# Side-chain preferences of a minibinder against a Thioalkalivibrio thioredoxin

A phenylalanine on a surface loop, next to a histidine, marks the site that a 73-residue minibinder is modelled to occupy on thioredoxin from Thioalkalivibrio. The site also includes a proline-rich loop and parts of the neighbouring helices. Every structure and binding outcome described here comes from computational prediction, not from measurement.

Target sequence: MSQSSSADKPGASGDLPALDAGGFHHRLQEVPGAAVVLFTRRGCSACHAMGDALRRWQVEGDAPALFCVDAEVDTALVREFEVFHLPALFVFVDGEYHGPLQTPPRVPLLRQALQARLRLPPEEAP

Starting binder sequence: MRKVRELTVTFRGRDFRVEVYKLDDFPDWRGFQIFDENGEPLLPFPMQVIGDFDSRAEEIEEAILHLIRRALR

Backbone model:
């Protein structure tokens, strides 16, 4: 039983499955199509706003696979992706790094930004 | 959203004009447009957005330099 799947999470990122450095690559390889990974931390109001938007997107039914990384715990992943500010969003396609997602935390803008990012060729991973 | 700041940033001897925006309903977020010395957009996005609720003023300046450095590689 996953603790995050059944818990009320006031102020938390909600039901987004967490990835850590040990499982990051393997788990994303299991996701066909687009996946979006949120780098976040507790006590970050902007991260909370993005987490809320991503959860709303899931409810609307057309979100990609969504994951989160605790940037305070997984410092190796923060370094690997050169995360400079939180929150940060990265797109993966069929398990391969595709690029960053730059958008305010609103579902229509998230949807639009993902579609635009997917039309571009993949960037080289940092 | 509304422009809340405009400044010139010098990097490697070149001047860049930066416009900083505050996003309505998202006070912890900032938007950036950056233009080179010819007035051309430096970034491939219409507007770069960064969440900065925990930001101090120096975090805004660091974000601007980071964006310029990345764009100029």
């Amino acid at each position: 039983m996953s603790q995050s799947s059944s818990a009320d999470k006031p102020g938390a990122s909600g039901d987004l499955p967490a990835l850590d450095a040990g499982g990051f690559h393997h788990r994303l390889q299991e996701v066909p199509g687009a996946a979006v990974v949120l780098f976040t931390r507790r006590g970050c109001s902007a991260c909370h706003a993005m987490g809320d938007a991503l959860r709303r997107w899931q409810v609307e039914g057309d979100a990609p696979a969504l994951f989160c990384v605790d940037a305070e715990v997984d410092t190796a992943l923060v370094r690997e992706f050169e995360v400079f500010h939180l929150p940060a969003l990265f797109v993966f396609v069929d398990g391969e790094y595709h690029g960053p997602l730059q958008t305010p935390p609103r579902v229509p803008l998230l949807r639009q930004a993902l579609q635009a990012r997917l039309r571009l060729p993949p960037e080289e991973a940092p | 959203m509304r422009k809340v700041r405009e400044l010139t940033v010098t990097f490697r001897g070149r001047d860049f004009r930066v416009e900083v925006y505050k996003l309505d309903d998202f006070p912890d977020w900032r938007g950036f447009q950056i233009f080179d010395e010819n007035g051309e957009p430096l970034l491939p996005f219409p507007m770069q957005v960064i969440g900065d609720f925990d930001s101090r003023a120096e975090e805004i300046e660091e974000a601007i330099l980071h964006l310029i450095r990345r764009a100029l590689r």

In the starting model, the binder's helix rests Glu62 and His66 against that phenylalanine, target Phe84. Along the binder's fourth strand, Gln48 and Val49 follow the target segment from Gln102 to Pro104, and Ile50 meets target His85. Binder Phe26 and Trp29 flank target Pro105, while binder Asp25 forms a salt bridge with target Arg106. Each mutant is made from, and compared with, the best design so far, called the reference.

## The binder's loops

F45M replaces a loop phenylalanine that lies against target Gln102. Predicted affinity is higher, and the mutant becomes the reference. Met45 reaches a different patch, target Ala113, Arg117 and Leu120, and binder Arg70 gains a salt bridge with target Glu123. A flexible, unbranched side chain probably follows this surface more easily than a rigid ring.

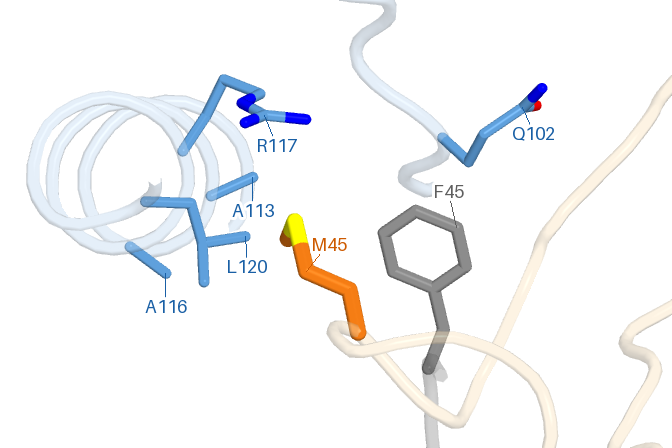
F45M is shown with target Gln102, Ala113, Arg117 and Leu120, with the old side chain gray, the new one orange and target residues blue. Here and below, any dashes link polar atoms that lie close in one sampled model; the discussion ignores those that don't recur across predictions.

Binder Arg56, a loop residue without a steady target partner, becomes phenylalanine in R56F. Predicted affinity is essentially unchanged, so the reference stays. The ring finds no partner either, and binder Ala63 loses its contact with target Phe84. Position 56 seems too remote from the target for its chemistry to matter much.

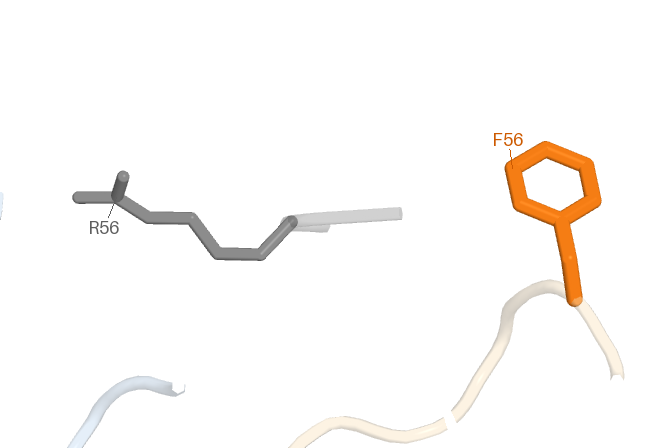
R56F is shown with the old binder laid onto the new pose and no target residue near enough to draw.

P44F puts an aromatic ring in place of the loop proline that touches target Leu120. The mutant has much lower predicted affinity and is dropped. It cannot be placed reliably on the target, so its contacts are unknown. Proline restricts the backbone and may hold the loop in a shape that presents the adjacent Met45.

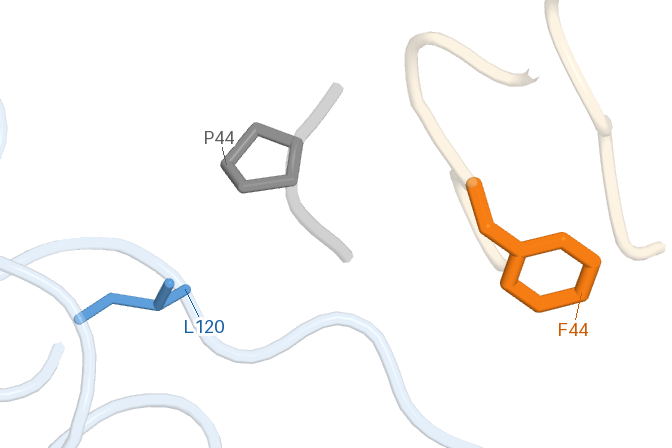
The P44F mutant is laid onto the earlier pose beside target Leu120.

## Around target His85 and Pro87

In the binder's helix, A63S adds a hydroxyl to an alanine that contacts target Phe84. This gives higher predicted affinity, and Ser63 is carried forward. The serine lies against target His85 and hydrogen-bonds to it, and the backbone of binder Val49 gains a hydrogen bond to target Gln102. These bonds apparently outweigh the losses, as binder Met45 leaves target Ala113 and binder Arg70 leaves target Pro100 and Glu123.

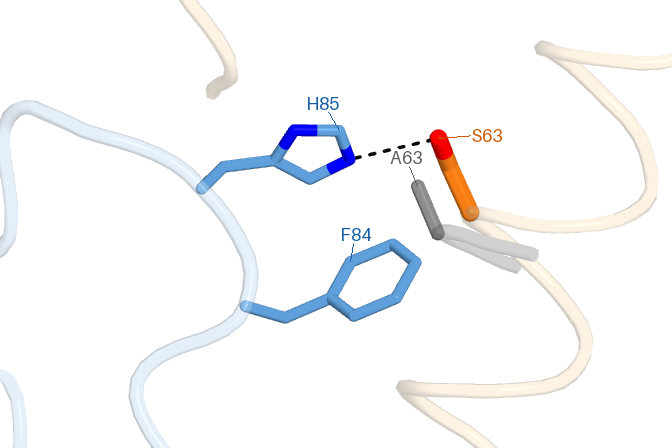
A63S is shown with target Phe84 and His85.

G51N adds a side chain to a fourth-strand glycine that only grazes target Ala46 and Leu86. Predicted affinity is far lower, and glycine is retained. Asn51 presses against target Ala46 and Pro87, while the backbone bond from binder Val49 to target Gln102 disappears. The extra bulk may push the strand out of position.

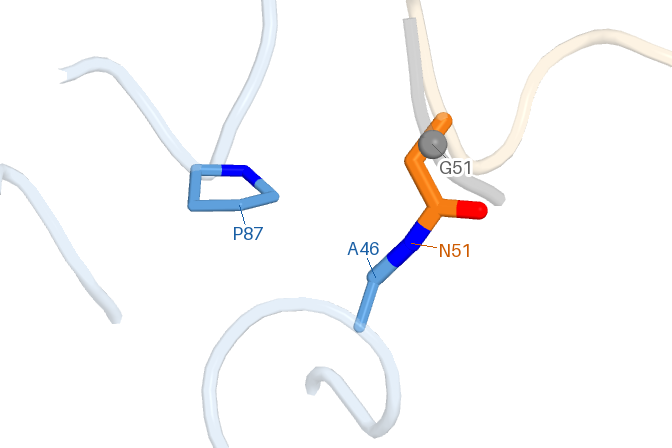
G51N is shown with target Ala46 and Pro87.

## The rim and the proline-rich loop

The binder's terminal Arg73 brushes target Glu124 and Ala125, and R73H exchanges it for histidine. With much lower predicted affinity, the mutant is set aside. His73 has no steady partner, binder Met45 trades target Leu120 for Ala113, and binder Gln48 gains a hydrogen bond to target Gln102. Losing positive charge near the target's acidic tail may matter, but the contacts do not explain so large an effect.

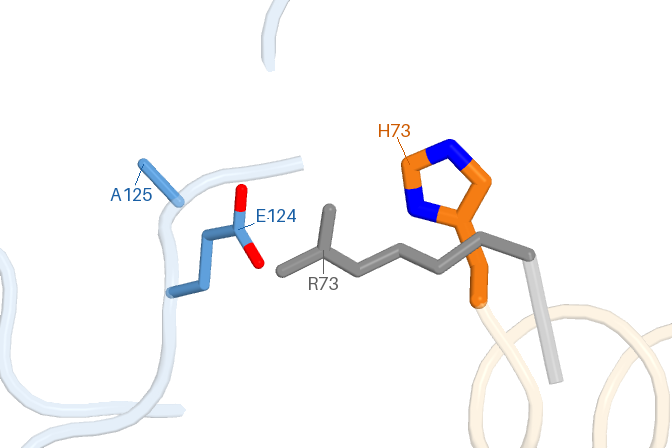
R73H is shown near target Glu124 and Ala125.

F26V shrinks a loop residue that covers target Pro104, Pro105 and Arg106. Predicted affinity is lower, so Phe26 stays. Val26 sits against target Ala46 and Ala49 instead, as binder Leu23 takes over target Pro105 and Arg106. Binder Trp29 loses target Ala46 and Pro87, and binder Met45 loses target Leu120. Valine is probably too short to cover the prolines, allowing the binder to shift.

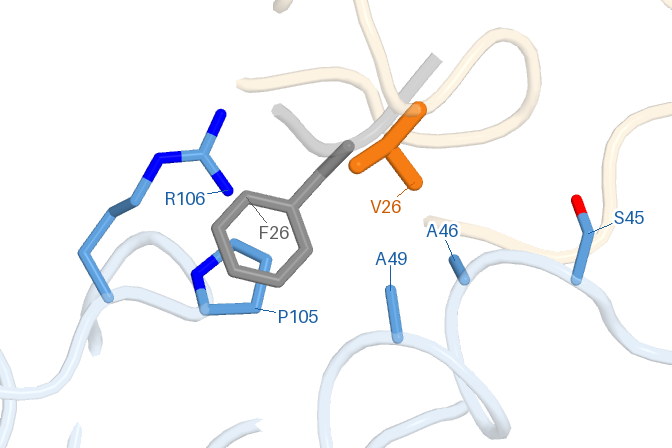
F26V is shown with the old binder laid onto the new pose, among target Ala46, Ala49, Pro105 and Arg106.

F53V makes the same exchange at a loop position with no persistent target contact. Here predicted affinity is higher, and the mutant becomes the reference. Val53 also lacks a partner, but binder Met45 regains target Ala113 and binder Arg70 regains target Pro100. The hydrogen bond between binder Val49 and target Gln102 now joins the two backbones. The benefit appears indirect, perhaps arising from how the loop settles.

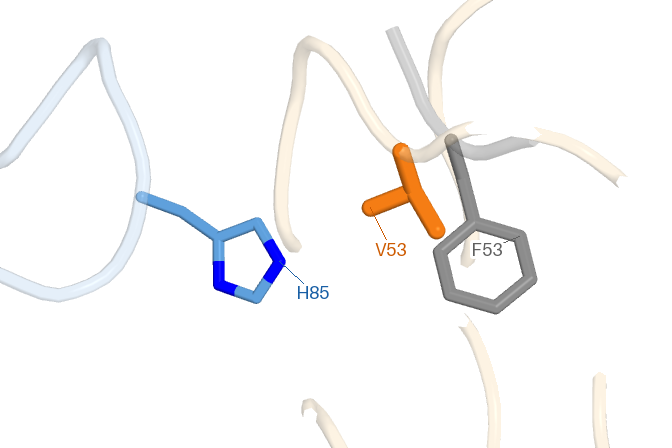
F53V is shown with target His85.

## The nonpolar patches and their edges

Trp29, on the binder's third strand, spans target Ala46, Met50, Pro87 and Pro105, and W29L replaces it with leucine. The result is far lower predicted affinity, and the substitution is not kept. No dependable bound arrangement emerges. Leucine is hydrophobic, but presumably lacks the broad, flat surface needed to bridge these residues.

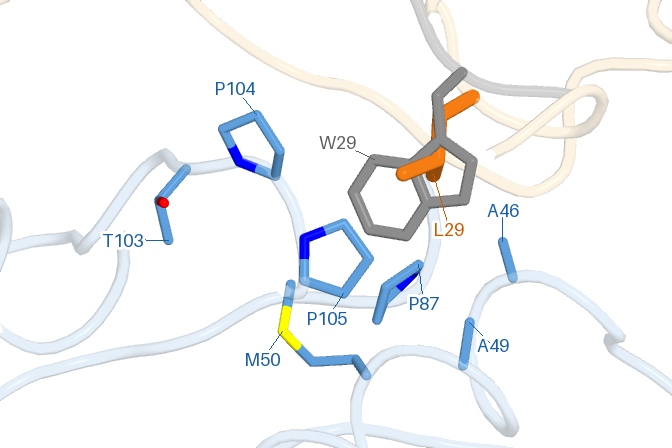
W29L is shown among target Ala46, Met50, Pro87 and Pro105.

M45F restores the original phenylalanine where methionine now contacts target Ala113, Ala116, Arg117 and Leu120. Predicted affinity is much lower, and Met45 remains. Of that patch the ring keeps only Leu120, and the backbone pairing of binder Val49 with target Gln102 is lost. Both directions of this exchange suggest that the flexible chain fits better.

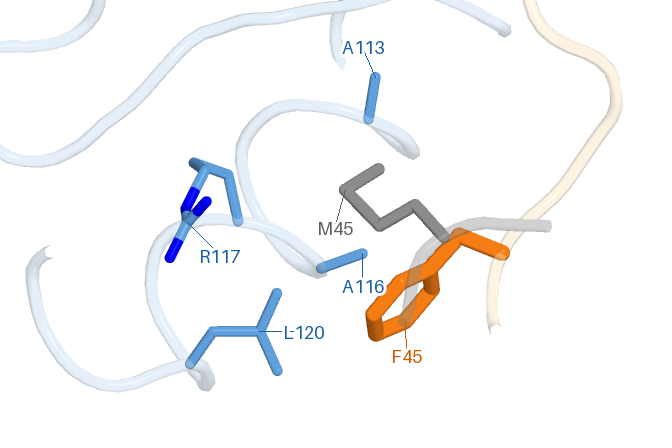
M45F is shown with target Ala113, Ala116, Arg117 and Leu120.

W29R places arginine where the binder's tryptophan meets target Ala46, Met50, Pro87 and Pro105. The reference stands, because predicted affinity is far lower. The mutant's position on the target is uncertain. A charge would be costly to bury in this nonpolar patch, and together with W29L the result suggests that neither length nor hydrophobicity alone replaces the indole ring.

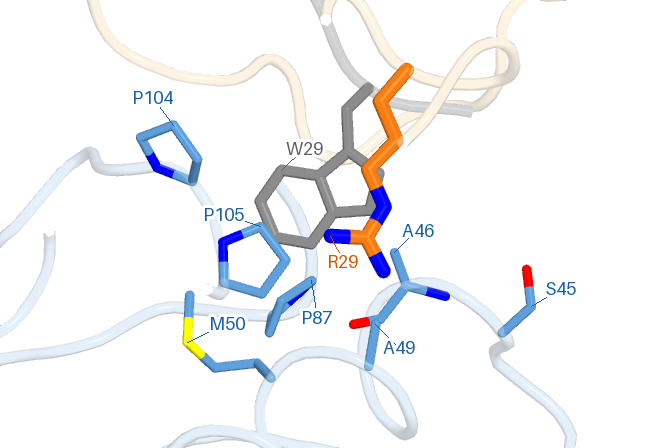
The W29R mutant is laid onto the earlier pose among target Ala46, Met50, Pro87 and Pro105.

In the adjoining binder loop, D28I removes an aspartate that hydrogen-bonds to target Ser45. Much lower predicted affinity follows, and Asp28 is retained. Ile28 touches target Ala46, and binder Phe26 and Trp29 both gain target Pro104, but the bond from binder Val49 to target Gln102 no longer joins the two backbones. The added nonpolar contact apparently cannot compensate for a polar interaction at this edge.

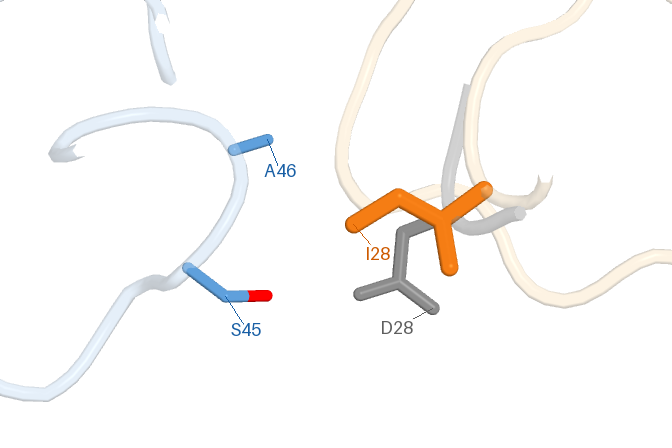
D28I is shown with target Ser45 and Ala46.

## From target Phe84 to the Gln102 segment

A57S and L67K are made together, the first at a loop alanine with no steady contact and the second at a helix leucine that skims target Gln102. Predicted affinity is higher, and both enter the reference. Ser57 still has no partner, and Lys67 remains only marginally in touch with target Gln102. Elsewhere, binder Phe26 gains target Pro104 and Leu109, and binder Trp29 gains target Pro104. The binder gives up the Val49 backbone pairing, the Ser63 hydrogen bond to target His85 and a salt bridge from Asp52 to target Arg41. Closer aromatic packing may explain the gain, but neither substitution can be credited alone.

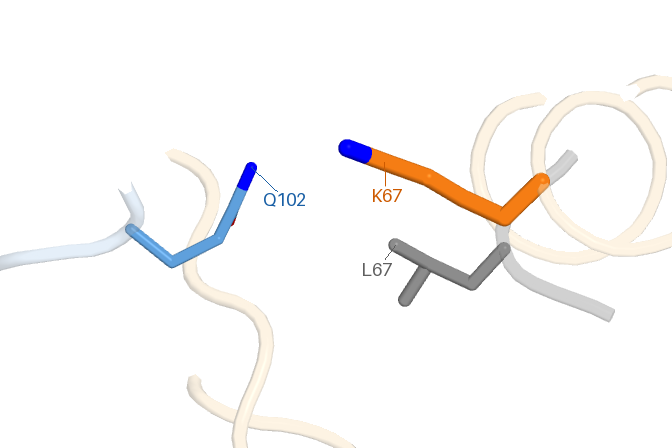
L67K is shown with target Gln102.

F26W and Q48W introduce two tryptophans. Binder Phe26 covers target Pro104, Pro105, Arg106 and Leu109, while binder Gln48 lies against target Gln102. The pair gives far lower predicted affinity and is discarded. The modelled placement is too uncertain to assign contacts. Either large ring might crowd the interface, and their effects cannot be separated.

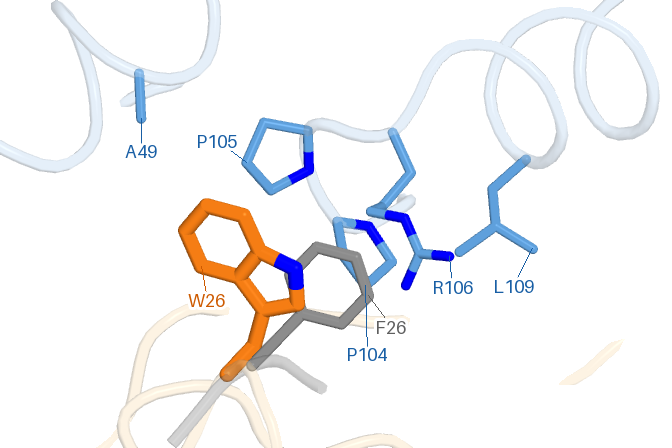
F26W is shown with target Pro104, Pro105, Arg106 and Leu109.

E62D and H66R alter the two helix residues that rest on target Phe84. Predicted affinity is much lower, and neither is kept. Asp62 and Arg66 both still touch the target's ring, although binder Phe26 loses target Leu109. The shorter acid or the longer, charged arginine may fit less well, but the contacts offer little explanation for the size of the loss.

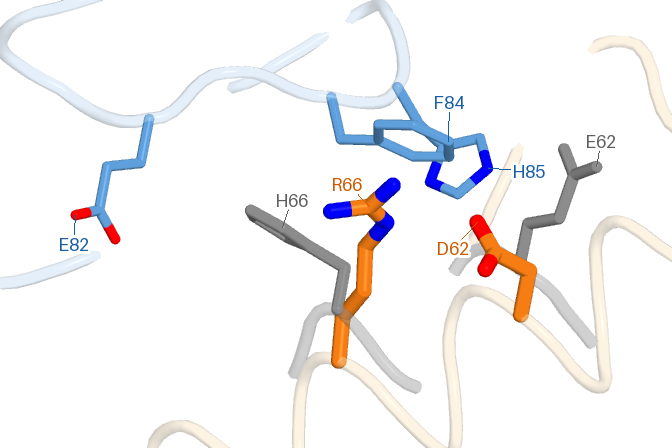
H66R and E62D are shown with target Glu82, Phe84 and His85.

Q48F swaps the strand glutamine beside target Gln102 for phenylalanine. This mutant has far lower predicted affinity and is not carried forward. Phe48 pairs its backbone with that of target Gln102 and contacts target Thr103 and Pro104, and binder Met45, Met47 and Ile50 also gain contacts. However, binder Trp29 loses target Ala46, Met50 and Pro87. The local gains probably come at the cost of unseating the tryptophan.

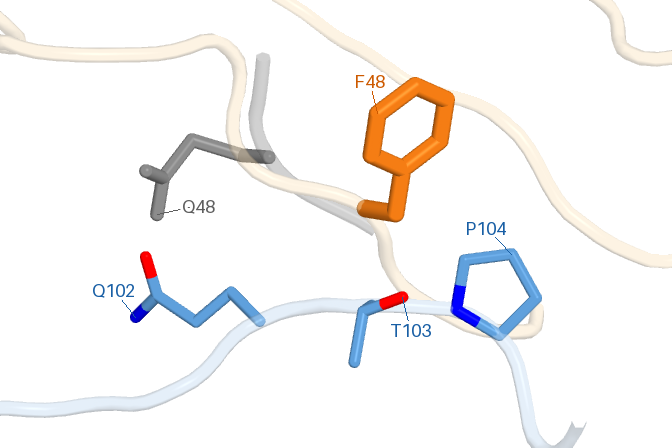
Q48F is shown with target Gln102, Thr103 and Pro104.

Q48R is combined with R73W, changing both the glutamine against target Gln102 and the terminal arginine, which now lightly touches target Glu82, Ala125 and Pro126. Predicted affinity is much lower, leaving the reference in place. The mutant has no well-defined bound position. Either an added charge on the strand or a lost charge at the terminus could be responsible.

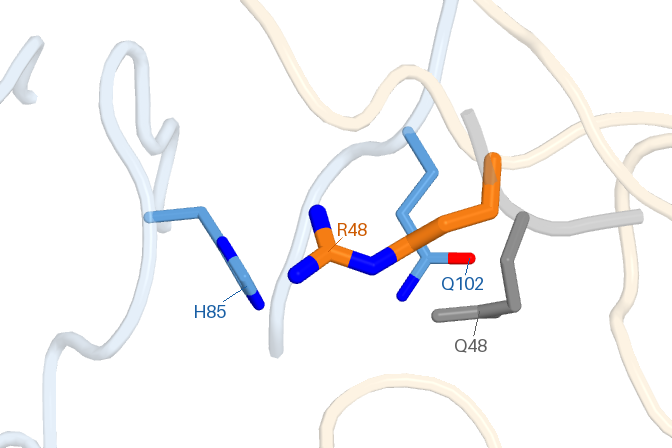
Q48R is shown with target His85 and Gln102.

F26Y adds a hydroxyl to the binder ring lying over target Pro104, Pro105, Arg106 and Leu109. The substitution gives far lower predicted affinity, and phenylalanine is kept. Tyr26 holds only target Pro105 and Arg106. Binder Asp25 loses its packing against target Arg106, and binder Asp52 loses its contact and hydrogen bond with target Ser45. Taken with F26V, this suggests a close fit that suits neither a smaller side chain nor a longer one with a polar tip.

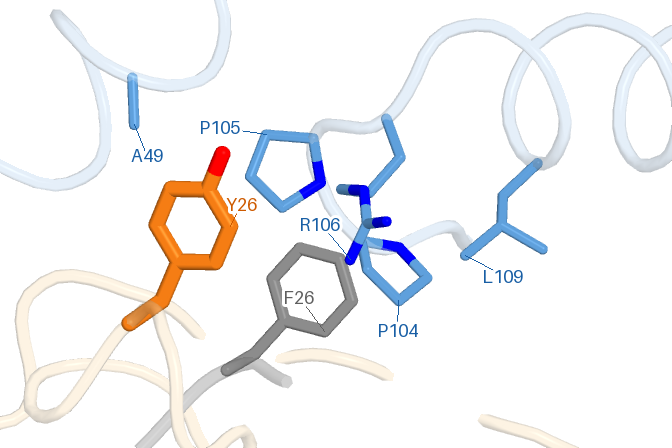
F26Y is shown with target Pro104, Pro105, Arg106 and Leu109.

## The whole interface

The best design carries F45M, F53V, A57S, A63S and L67K. Its predicted affinity is far higher than that of the starting binder, and its interface is modelled with confidence.

Final binder sequence: MRKVRELTVTFRGRDFRVEVYKLDDFPDWRGFQIFDENGEPLLPMPMQVIGDVDSRSEEIEESILHKIRRALR

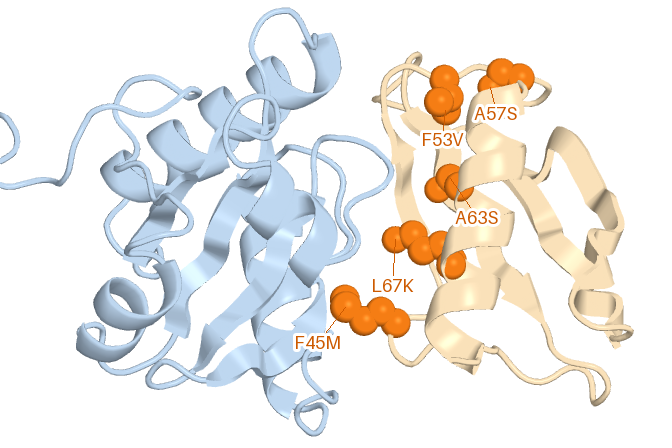
The final complex is shown with the target pale blue, the binder pale orange and the side chains that differ from the start as orange spheres.

The predictions favor two aromatic anchors on the binder: tryptophan at 29, across target Ala46, Met50, Pro87, Pro104 and Pro105, and phenylalanine at 26, over the proline-rich loop and target Leu109. They also favor proline at 44 and flexible methionine at 45, facing target Leu120 and Arg117. The binder's fourth strand does best with glutamine at 48 and glycine at 51, with the Val49 backbone bonded to target Gln102.

Around this core, the preferred binder residues are polar: Asp28 near target Ser45, the Glu62 and His66 pair on target Phe84, and arginine at the terminus. Serine at 63 and valine at 53 also raise predicted affinity, although neither holds a steady target contact in the final model. The predictions argue against resizing the aromatic anchors or making them more polar, placing rings at binder positions 44, 45 or 48, and adding local contacts that displace Trp29 or the strand.